The target was SixA, a phosphohistidine phosphatase from a Chloroflexota bacterium. Its binding site lay mainly along a strand and helix near the C-terminus, where hydrophobic side chains are bordered by arginines.

Target sequence: MRSREVRVMQIYIIRHGKALDHHDPRATSDAMRWLVDEGRDEVTTMATLLARLGVRPDLVLSSPLVRARETAEIIADALGVAVGVTLSDQLAPDGSPAGVLDEILSHGRPRHVVIAGHMPGVSQFGGYLIHHDPDAGFGFQTGAVARIELPDDALLPGTGRLRWMIPPSVATRLLTE

Starting minibinder, 70 residues: MTEEEKELLREFFKSEGIDAENPDLDDLNINFVSPDEIHINGKVIDMKELKEKHPKVYEILMKLIEEYMQ

Predicted complex (target, then binder):
């Protein structure tokens, strides 16, 4: 155990799983495009890994778009989050990284946060937290999770540290090995 | 992790040029590129080759990875 431990907020950023193609006429709008079976499998695999790692979120935020909400619901159910998923317009495509952080902080300084969103927003939020620059983000595959630590005594953009990022294919390997 | 396992891991890190003389979790940055490729402190590790050529080190590294991700 470290003798001097900085308290951190753990932020797990997930890009929604694979969804209906945006040209698929079965969805009446972009907001209604739901996860396809492959996407549900991607997210279920990731949720299983997070459970094995002992992740216990006290806040799960999601874009209100169906594919993100379904992603967040799979995660929340797998991790036993009793309050379920909270929807946030800031995680929708026209939201902002500063808006996402402000909303997280409005929930009483949670320690373990899952957020579900879209490219490019999830990339922009990562860049915002780590570099104070939304353009310095990194790419997300569908269903990928990035874990970022934010020092609890600062909770400011540019102070974040990327601990790890895992796409679903790597999660599958870790679970079967 | 036993002391023997720590020594094997340290020797592996040195052989790969990984700047972590003590395999302390706080000094590691692990990027997961694909099932067969990870990066540790910027050094590329071929996981398939490691498993084939050095299976004991591979097993130790997988234990380290799981602890790292917690």
């Amino acid at each position: 155990m470290r003798s001097r431990e900085v308290r951190v907020m753990q932020i797990y950023i997930i890009r929604h799983g694979k969804a209906l193609d945006h040209h698929d006429p079965r969805a009446t709008s972009d907001a209604m495009r739901w996860l396809v079976d492959e996407g549900r499998d991607e997210v279920t695999t990731m949720a299983t890994l997070l459970a094995r790692l002992g992740v216990r979120p006290d806040l799960v935020l999601s874009s209100p778009l169906v594919r993100a909400r379904e992603t967040a619901e799979i995660i929340a159910d797998a991790l036993g989050v009793a309050v379920g998923v909270t929807l946030s317009d800031q995680l929708a495509p026209d939201g902002s990284p500063a808006g996402v952080l402000d909303e997280i902080l409005s929930h009483g300084r949670p320690r373990h946060v899952v957020i579900a969103g879209h490219m490019p927003g999830v990339s922009q939020f990562g860049g915002y937290l780590i570099h104070h620059d939304p353009d310095a983000g990194f790419g997300f595959q569908t269903g990928a999770v990035a874990r970022i630590e934010l020092p609890d005594d600062a909770l400011l953009p540019g102070t974040g540290r990327l601990r790890w990022m895992i796409p679903p294919s790597v999660a599958t390997r870790l679970l079967t090995e | 992790m036993t002391e023997e396992e720590k020594e094997l891991l340290r020797e592996f890190f040195k052989s790969e040029g990984i700047d972590a003389e003590n395999p302390d979790l706080d000094d590691l940055n692990i990027n997961f590129v694909s099932p067969d490729e990870i990066h540790i402190n910027g050094k590329v590790i071929d996981m398939k080759e490691l498993k084939e050529k050095h299976p004991k080190v591979y097993e130790i590294l997988m234990k380290l990875i799981e602890e790292y991700m917690q």

Nothing was measured in the laboratory; every structure and every effect was computed. In the starting model, binder Phe32 in the first strand and Met69 in the third helix covered a patch formed by target Leu53, Trp164, Ile166, Val170 and Leu174. Each mutant was made from, and compared with, the best design up to that point, called the reference. All replacements were in the binder.

The first mutant, L28Y/S34D/P35V, altered the first strand and its flanking loops. Leu28 had grazed target Arg161 and Ser34 target Val170, while Pro35 rested on target Ser169, Val170 and Arg173, with a backbone hydrogen bond to Arg173. The set was predicted to impair binding. No reliable pose emerged, so losing the proline's fit against the target helix was only one possible cause.

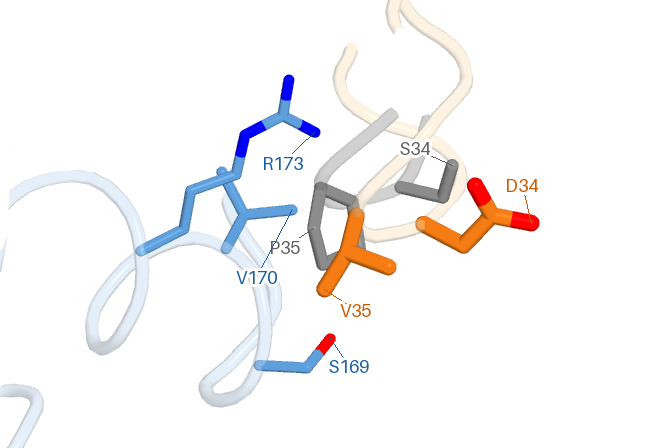
P35V and S34D near target Ser169, Val170 and Arg173, with old side chains gray, new ones orange and target residues blue. Here and below, any dashes link polar atoms that lie close in one sampled model; a bond that most other predictions lack is treated as absent in the text.

Y58R/M69F changed the third helix, where Tyr58 hydrogen-bonded to target Glu177 and Met69 lay against target Leu53, Trp164, Ile166 and Leu174. This pair was predicted to be harmful, and its placement was uncertain. A rigid ring may have suited the hydrophobic patch less well than an aliphatic chain, although the loss of Tyr58 could also have mattered.

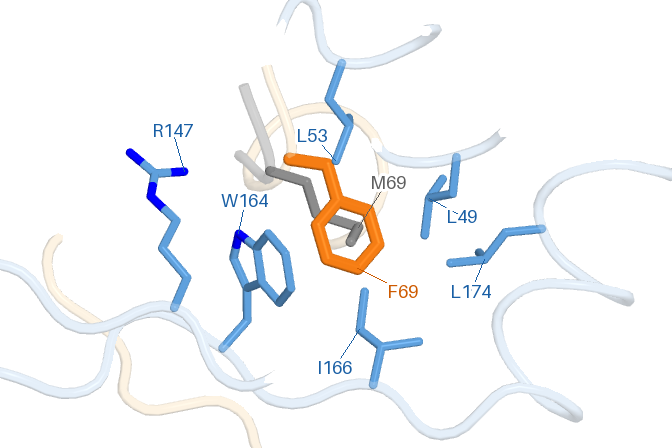
M69F among target Leu49, Leu53, Arg147, Trp164, Ile166 and Leu174.

In F32L/S34E/Q70E, the original Phe32 had covered target Ile166 and Val170, with Ser34 just reaching the latter. Gln70 had touched target Leu53 and bonded through its backbone to target Arg147. Predicted binding was impaired, and the new contacts could not be assigned. Either the smaller residue at 32 or the acids beside hydrophobic surface might have been responsible.

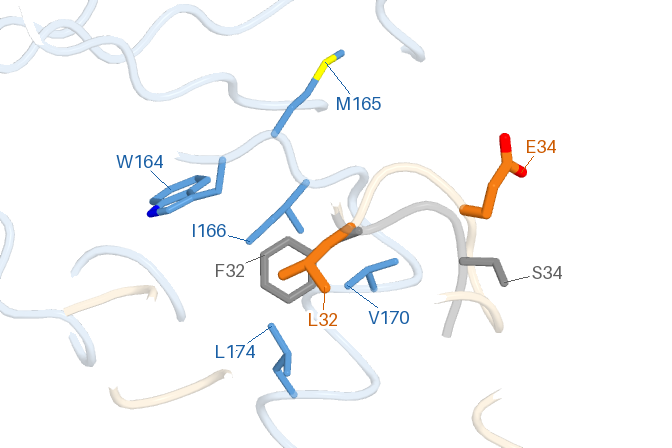
F32L and S34E beside target Trp164, Met165, Ile166, Val170 and Leu174.

F32L/E66Q combined the same leucine with replacement of Glu66, which formed a salt bridge to target Arg52. It too was predicted to be harmful and gave no dependable pose. The shared leucine cast suspicion on loss of the ring, without excluding a cost from the missing charge.

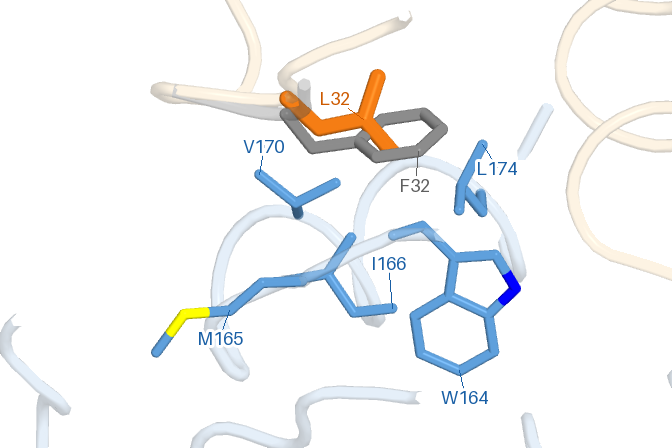
F32L near target Met165, Ile166 and Val170.

F32P/M62Q exchanged the phenyl ring over target Ile166 and Val170, along with a third-helix methionine that leaned on target Glu177. The replacements were predicted to impair binding. The complex was poorly defined, but proline has neither an aromatic ring nor a backbone NH and generally fits strands badly.

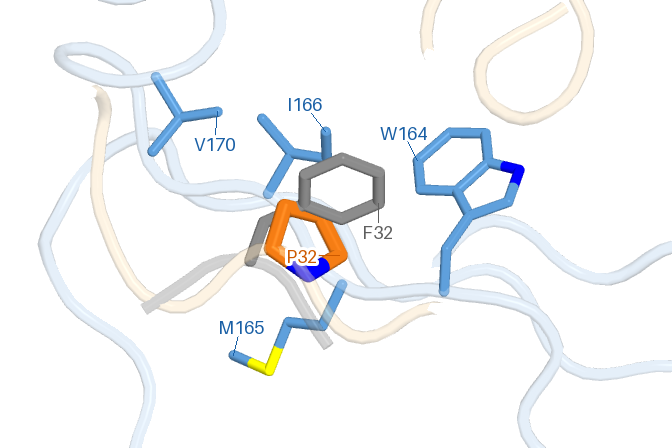
F32P laid onto the earlier design's pose, with target Trp164, Met165, Ile166 and Val170.

D26S/N31V involved loop residue Asp26, which brushed target Arg161, and strand residue Asn31, which had no consistent partner. This mutant was predicted to improve binding and became the reference. Ser26 still only brushed Arg161, and Val31 lightly met target Leu162 and Met165. Nearby, however, binder Ile30 gained backbone pairing with target Arg163 and Met165, and the Leu28 backbone bonded to target Arg161. Binder Lys51, Tyr58 and Met62 all let go of target Glu177. Valine favors strand geometry and may have promoted the pairing, though the two replacements were not separated.

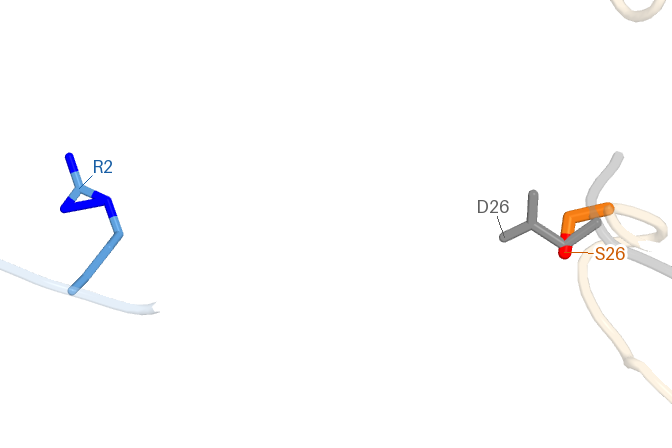
D26S shown with target Arg2.

In this reference, Phe32 paired its backbone with target Met165 while covering target Ile166 and Val170, and Ser34 skimmed Val170. Replacing both, in F32D/S34I, was predicted to be very harmful. No trustworthy pose resulted, but a carboxylate would probably be costly to bury against those nonpolar residues.

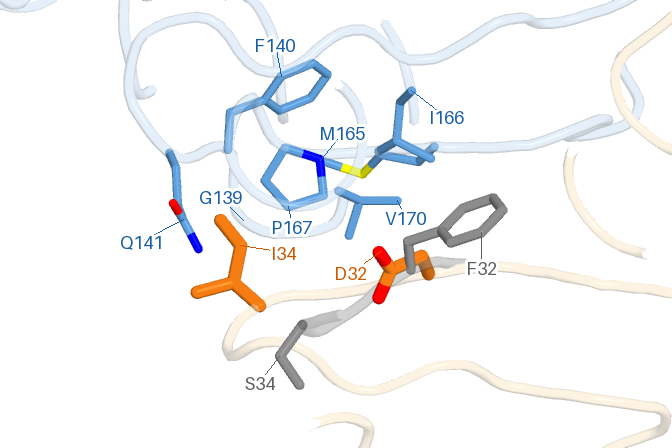
F32D and S34I near target Gln141, Met165, Ile166, Pro167 and Val170.

F32Y/P35I/E66R added a hydroxyl to the same ring, replaced the proline lying on target Val170 and Arg173, and reversed a charge at the edge of target Arg52. Binding was predicted to be impaired. With three changes and no settled arrangement, the contacts offered no explanation.

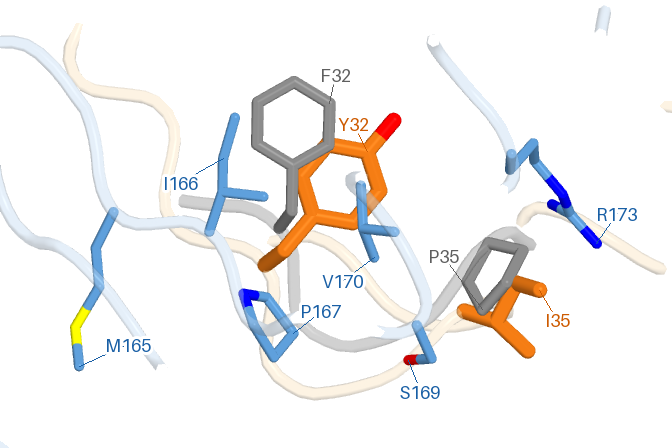
F32Y and P35I beside target Ile166, Ser169, Val170 and Arg173.

F32I/Q70L placed aliphatic residues where Phe32 had met target Ile166 and Val170 and the terminal Gln70 had met target Leu53 and Arg147. The pair was predicted to impair binding severely, leaving the binder without a clear position. Hydrophobicity alone was apparently insufficient at one or both sites.

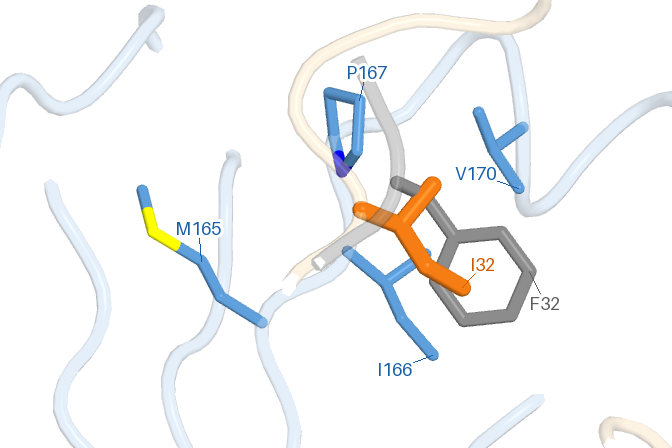
F32I near target Met165, Ile166, Pro167 and Val170.

V31M/V33M lengthened two strand residues with marginal contacts, Val31 to target Leu162 and Met165, and Val33 to target Gln141 and Pro167. The change was predicted to be harmless but brought no advantage, and it was not kept. Met31 settled against target Phe138, Leu162 and Met165, Met33 stayed peripheral, and binder Gln70 lost its bond to target Arg147. The extra packing may have been worth little, or been offset by that loss.

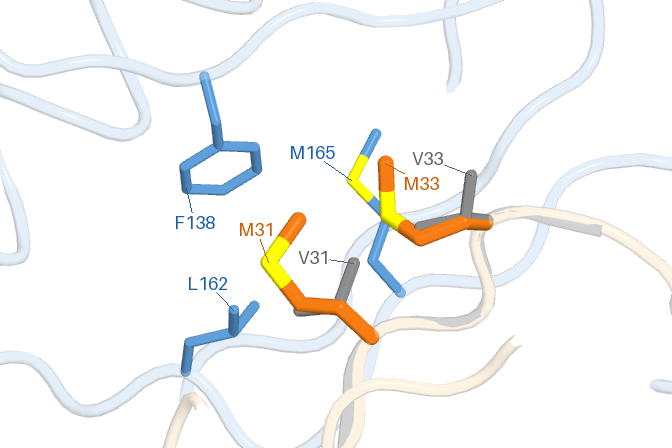
V31M and V33M with target Phe138, Leu162 and Met165.

N29L/V33L put leucines in place of loop residue Asn29, which grazed target Leu162 and Arg163, and Val33, near target Gln141 and Pro167. The prediction was that binding would be greatly impaired. The pose was too uncertain to show why, although leucine may have supported an extended backbone poorly here.

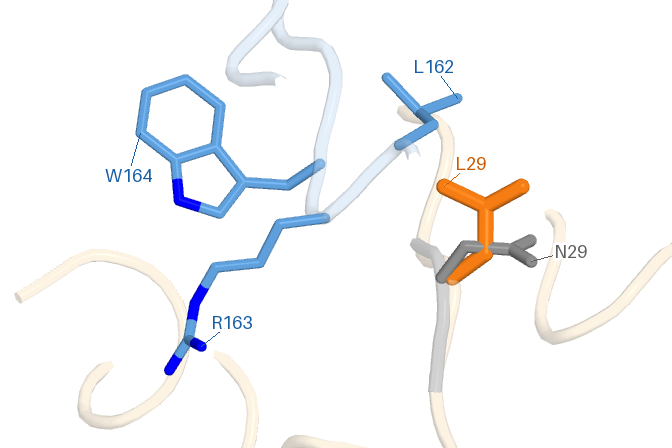
N29L laid onto the earlier design's pose, beside target Leu162, Arg163 and Trp164.

L28Q/Q70W changed two residues whose backbones bonded to target arginines, Leu28 to Arg161 and Gln70 to Arg147. Gln70 also touched target Leu53. This mutant was predicted to be strongly harmful and could not be placed reliably. Tryptophan may have crowded the terminus, or Leu28 may have been needed to shape its loop.

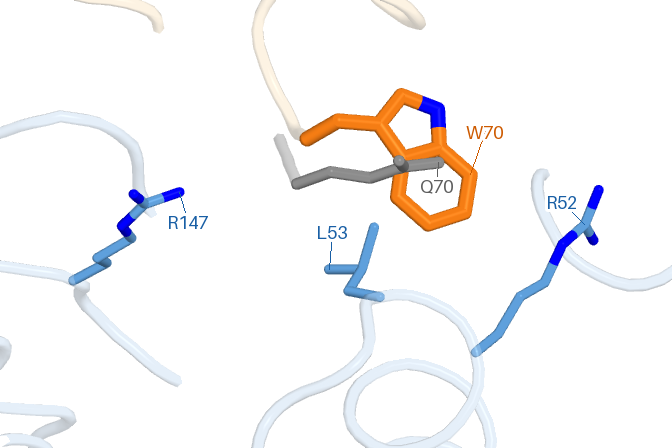
Q70W near target Arg52, Leu53 and Arg147.

N29T/M69I introduced β-branched residues at Asn29, loosely beside target Leu162 and Arg163, and at Met69, on the hydrophobic patch. It was predicted to improve binding greatly and became the reference. Thr29 packed against target Leu162 and hydrogen-bonded to its backbone. Ile69 kept methionine's contacts except that with target Leu174. The binder's Val33 backbone gained a bond to target Gln141, while its Asp36 lost a salt bridge to target Arg173. Threonine may have secured the approach to the strand and isoleucine supplied less flexible packing, but their contributions were not isolated.

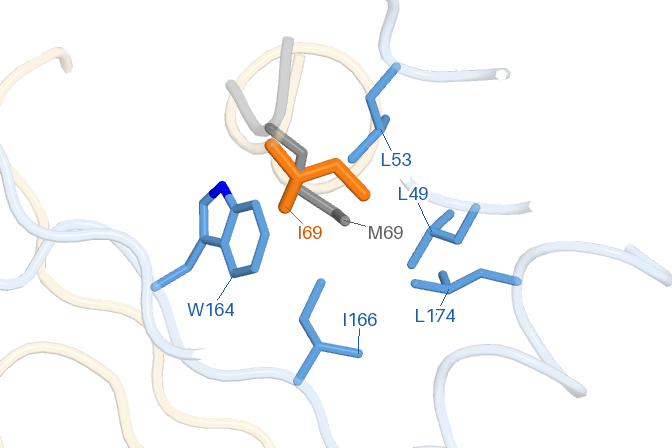
M69I among target Leu49, Leu53, Trp164, Ile166 and Leu174.

L28I/F32W altered the leucine whose backbone bonded to target Arg161 and enlarged the ring lying on target Met165, Ile166 and Val170. Together these were predicted to be harmful. Both backbone interactions survived, Trp32 packed against target Pro167 in place of Met165, and binder Asp36 regained its salt bridge. The contacts gave no clear cause, though the larger ring may have fitted less well.

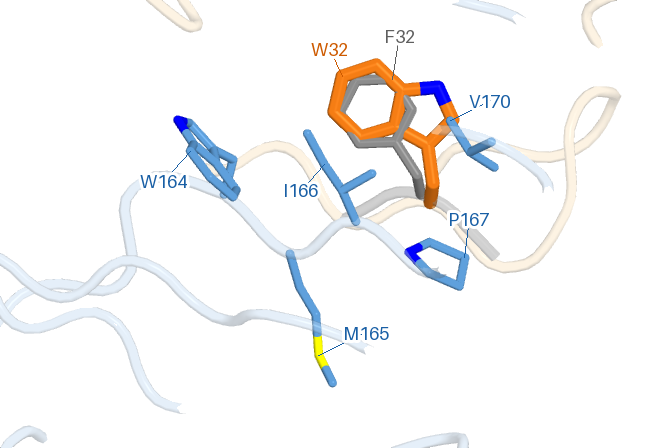
F32W beside target Trp164, Met165, Ile166, Pro167 and Val170.

I30L/V33K/S34N lay within the first strand, where Ile30 paired with target Arg163 and Met165, the Val33 backbone bonded to target Gln141, and Ser34 skimmed target Val170. The trio was predicted to be helpful and was adopted as the reference. The backbone bonds persisted, and Asn34 added only a faint contact with target Ser169. Such similar contacts did not explain the gain.

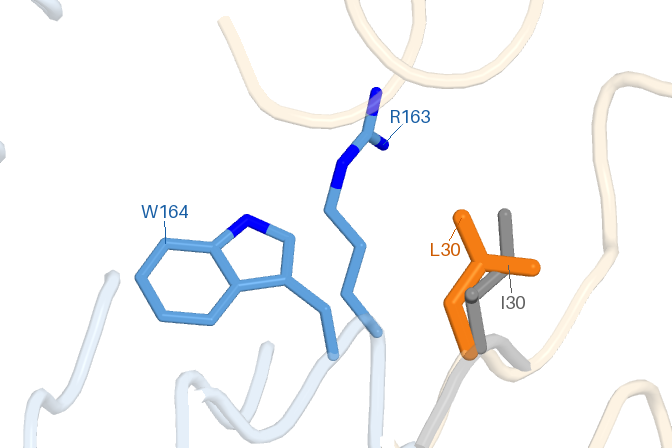
I30L beside target Arg163 and Trp164.

F32M/K33L replaced the ring on target Ile166 and Val170 and the lysine whose backbone bonded to target Gln141. The mutant was predicted to impair binding. Both positions retained their partners, and binder Leu30 even gained packing against target Trp164. Flexible methionine may have covered the patch less effectively, although leucine at 33 had also appeared in an earlier unfavorable mutant.

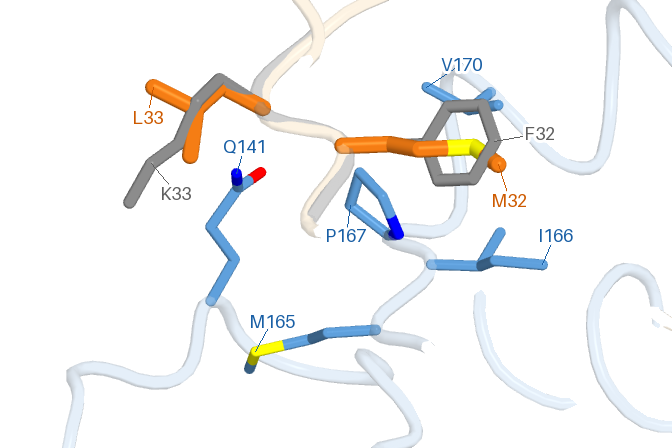
F32M and K33L near target Gln141, Met165, Ile166, Pro167 and Val170.

The best design was therefore D26S/N29T/I30L/N31V/V33K/S34N/M69I. It had a confidently modelled interface and was predicted to bind far better than the starting minibinder.

Final sequence: MTEEEKELLREFFKSEGIDAENPDLSDLTLVFKNPDEIHINGKVIDMKELKEKHPKVYEILMKLIEEYIQ

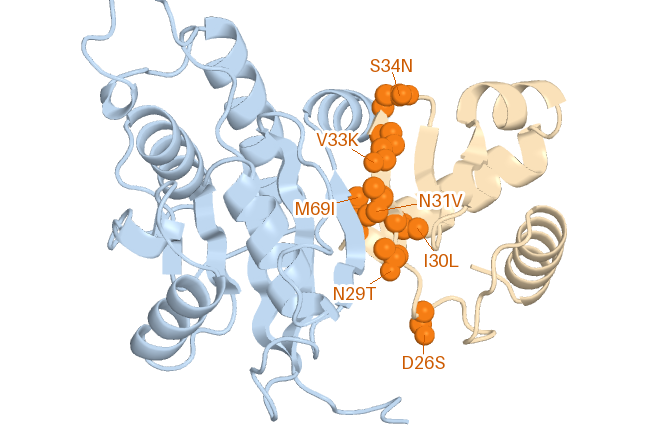
The whole final complex, with the target pale blue, the binder pale orange and side chains that differ from the start as orange spheres.

Overall, the predictions favored a binder strand paired with target Arg163 and Met165 through the backbones of positions 30 and 32, flanked by hydrogen bonds from Leu28, Thr29 and Lys33 to target Arg161, Leu162 and Gln141, respectively. They favored two hydrophobic anchors: phenylalanine at 32 over target Ile166 and Val170, and an aliphatic residue such as isoleucine at 69 against target Leu53, Trp164 and Ile166. The preferred combinations also had small hydroxyl-bearing residues at 26 and 29, aliphatic ones at 30 and 31, lysine at 33 and a neutral polar residue at 34. Binder Pro35 on the target helix, Tyr68 at target Arg161 and Arg163, and Gln70 at target Arg147 completed the interface, whereas salt bridges to target Glu177 and Arg173 appeared dispensable.

The predictions disfavored every mutant that replaced Phe32, Leu28, Pro35 or Gln70, as well as those with leucine at 29 or 33, an acid or isoleucine at 34, or phenylalanine at 69. Because no replacement was tested alone, these preferences remained inferences, with the case for keeping Phe32 the most often repeated.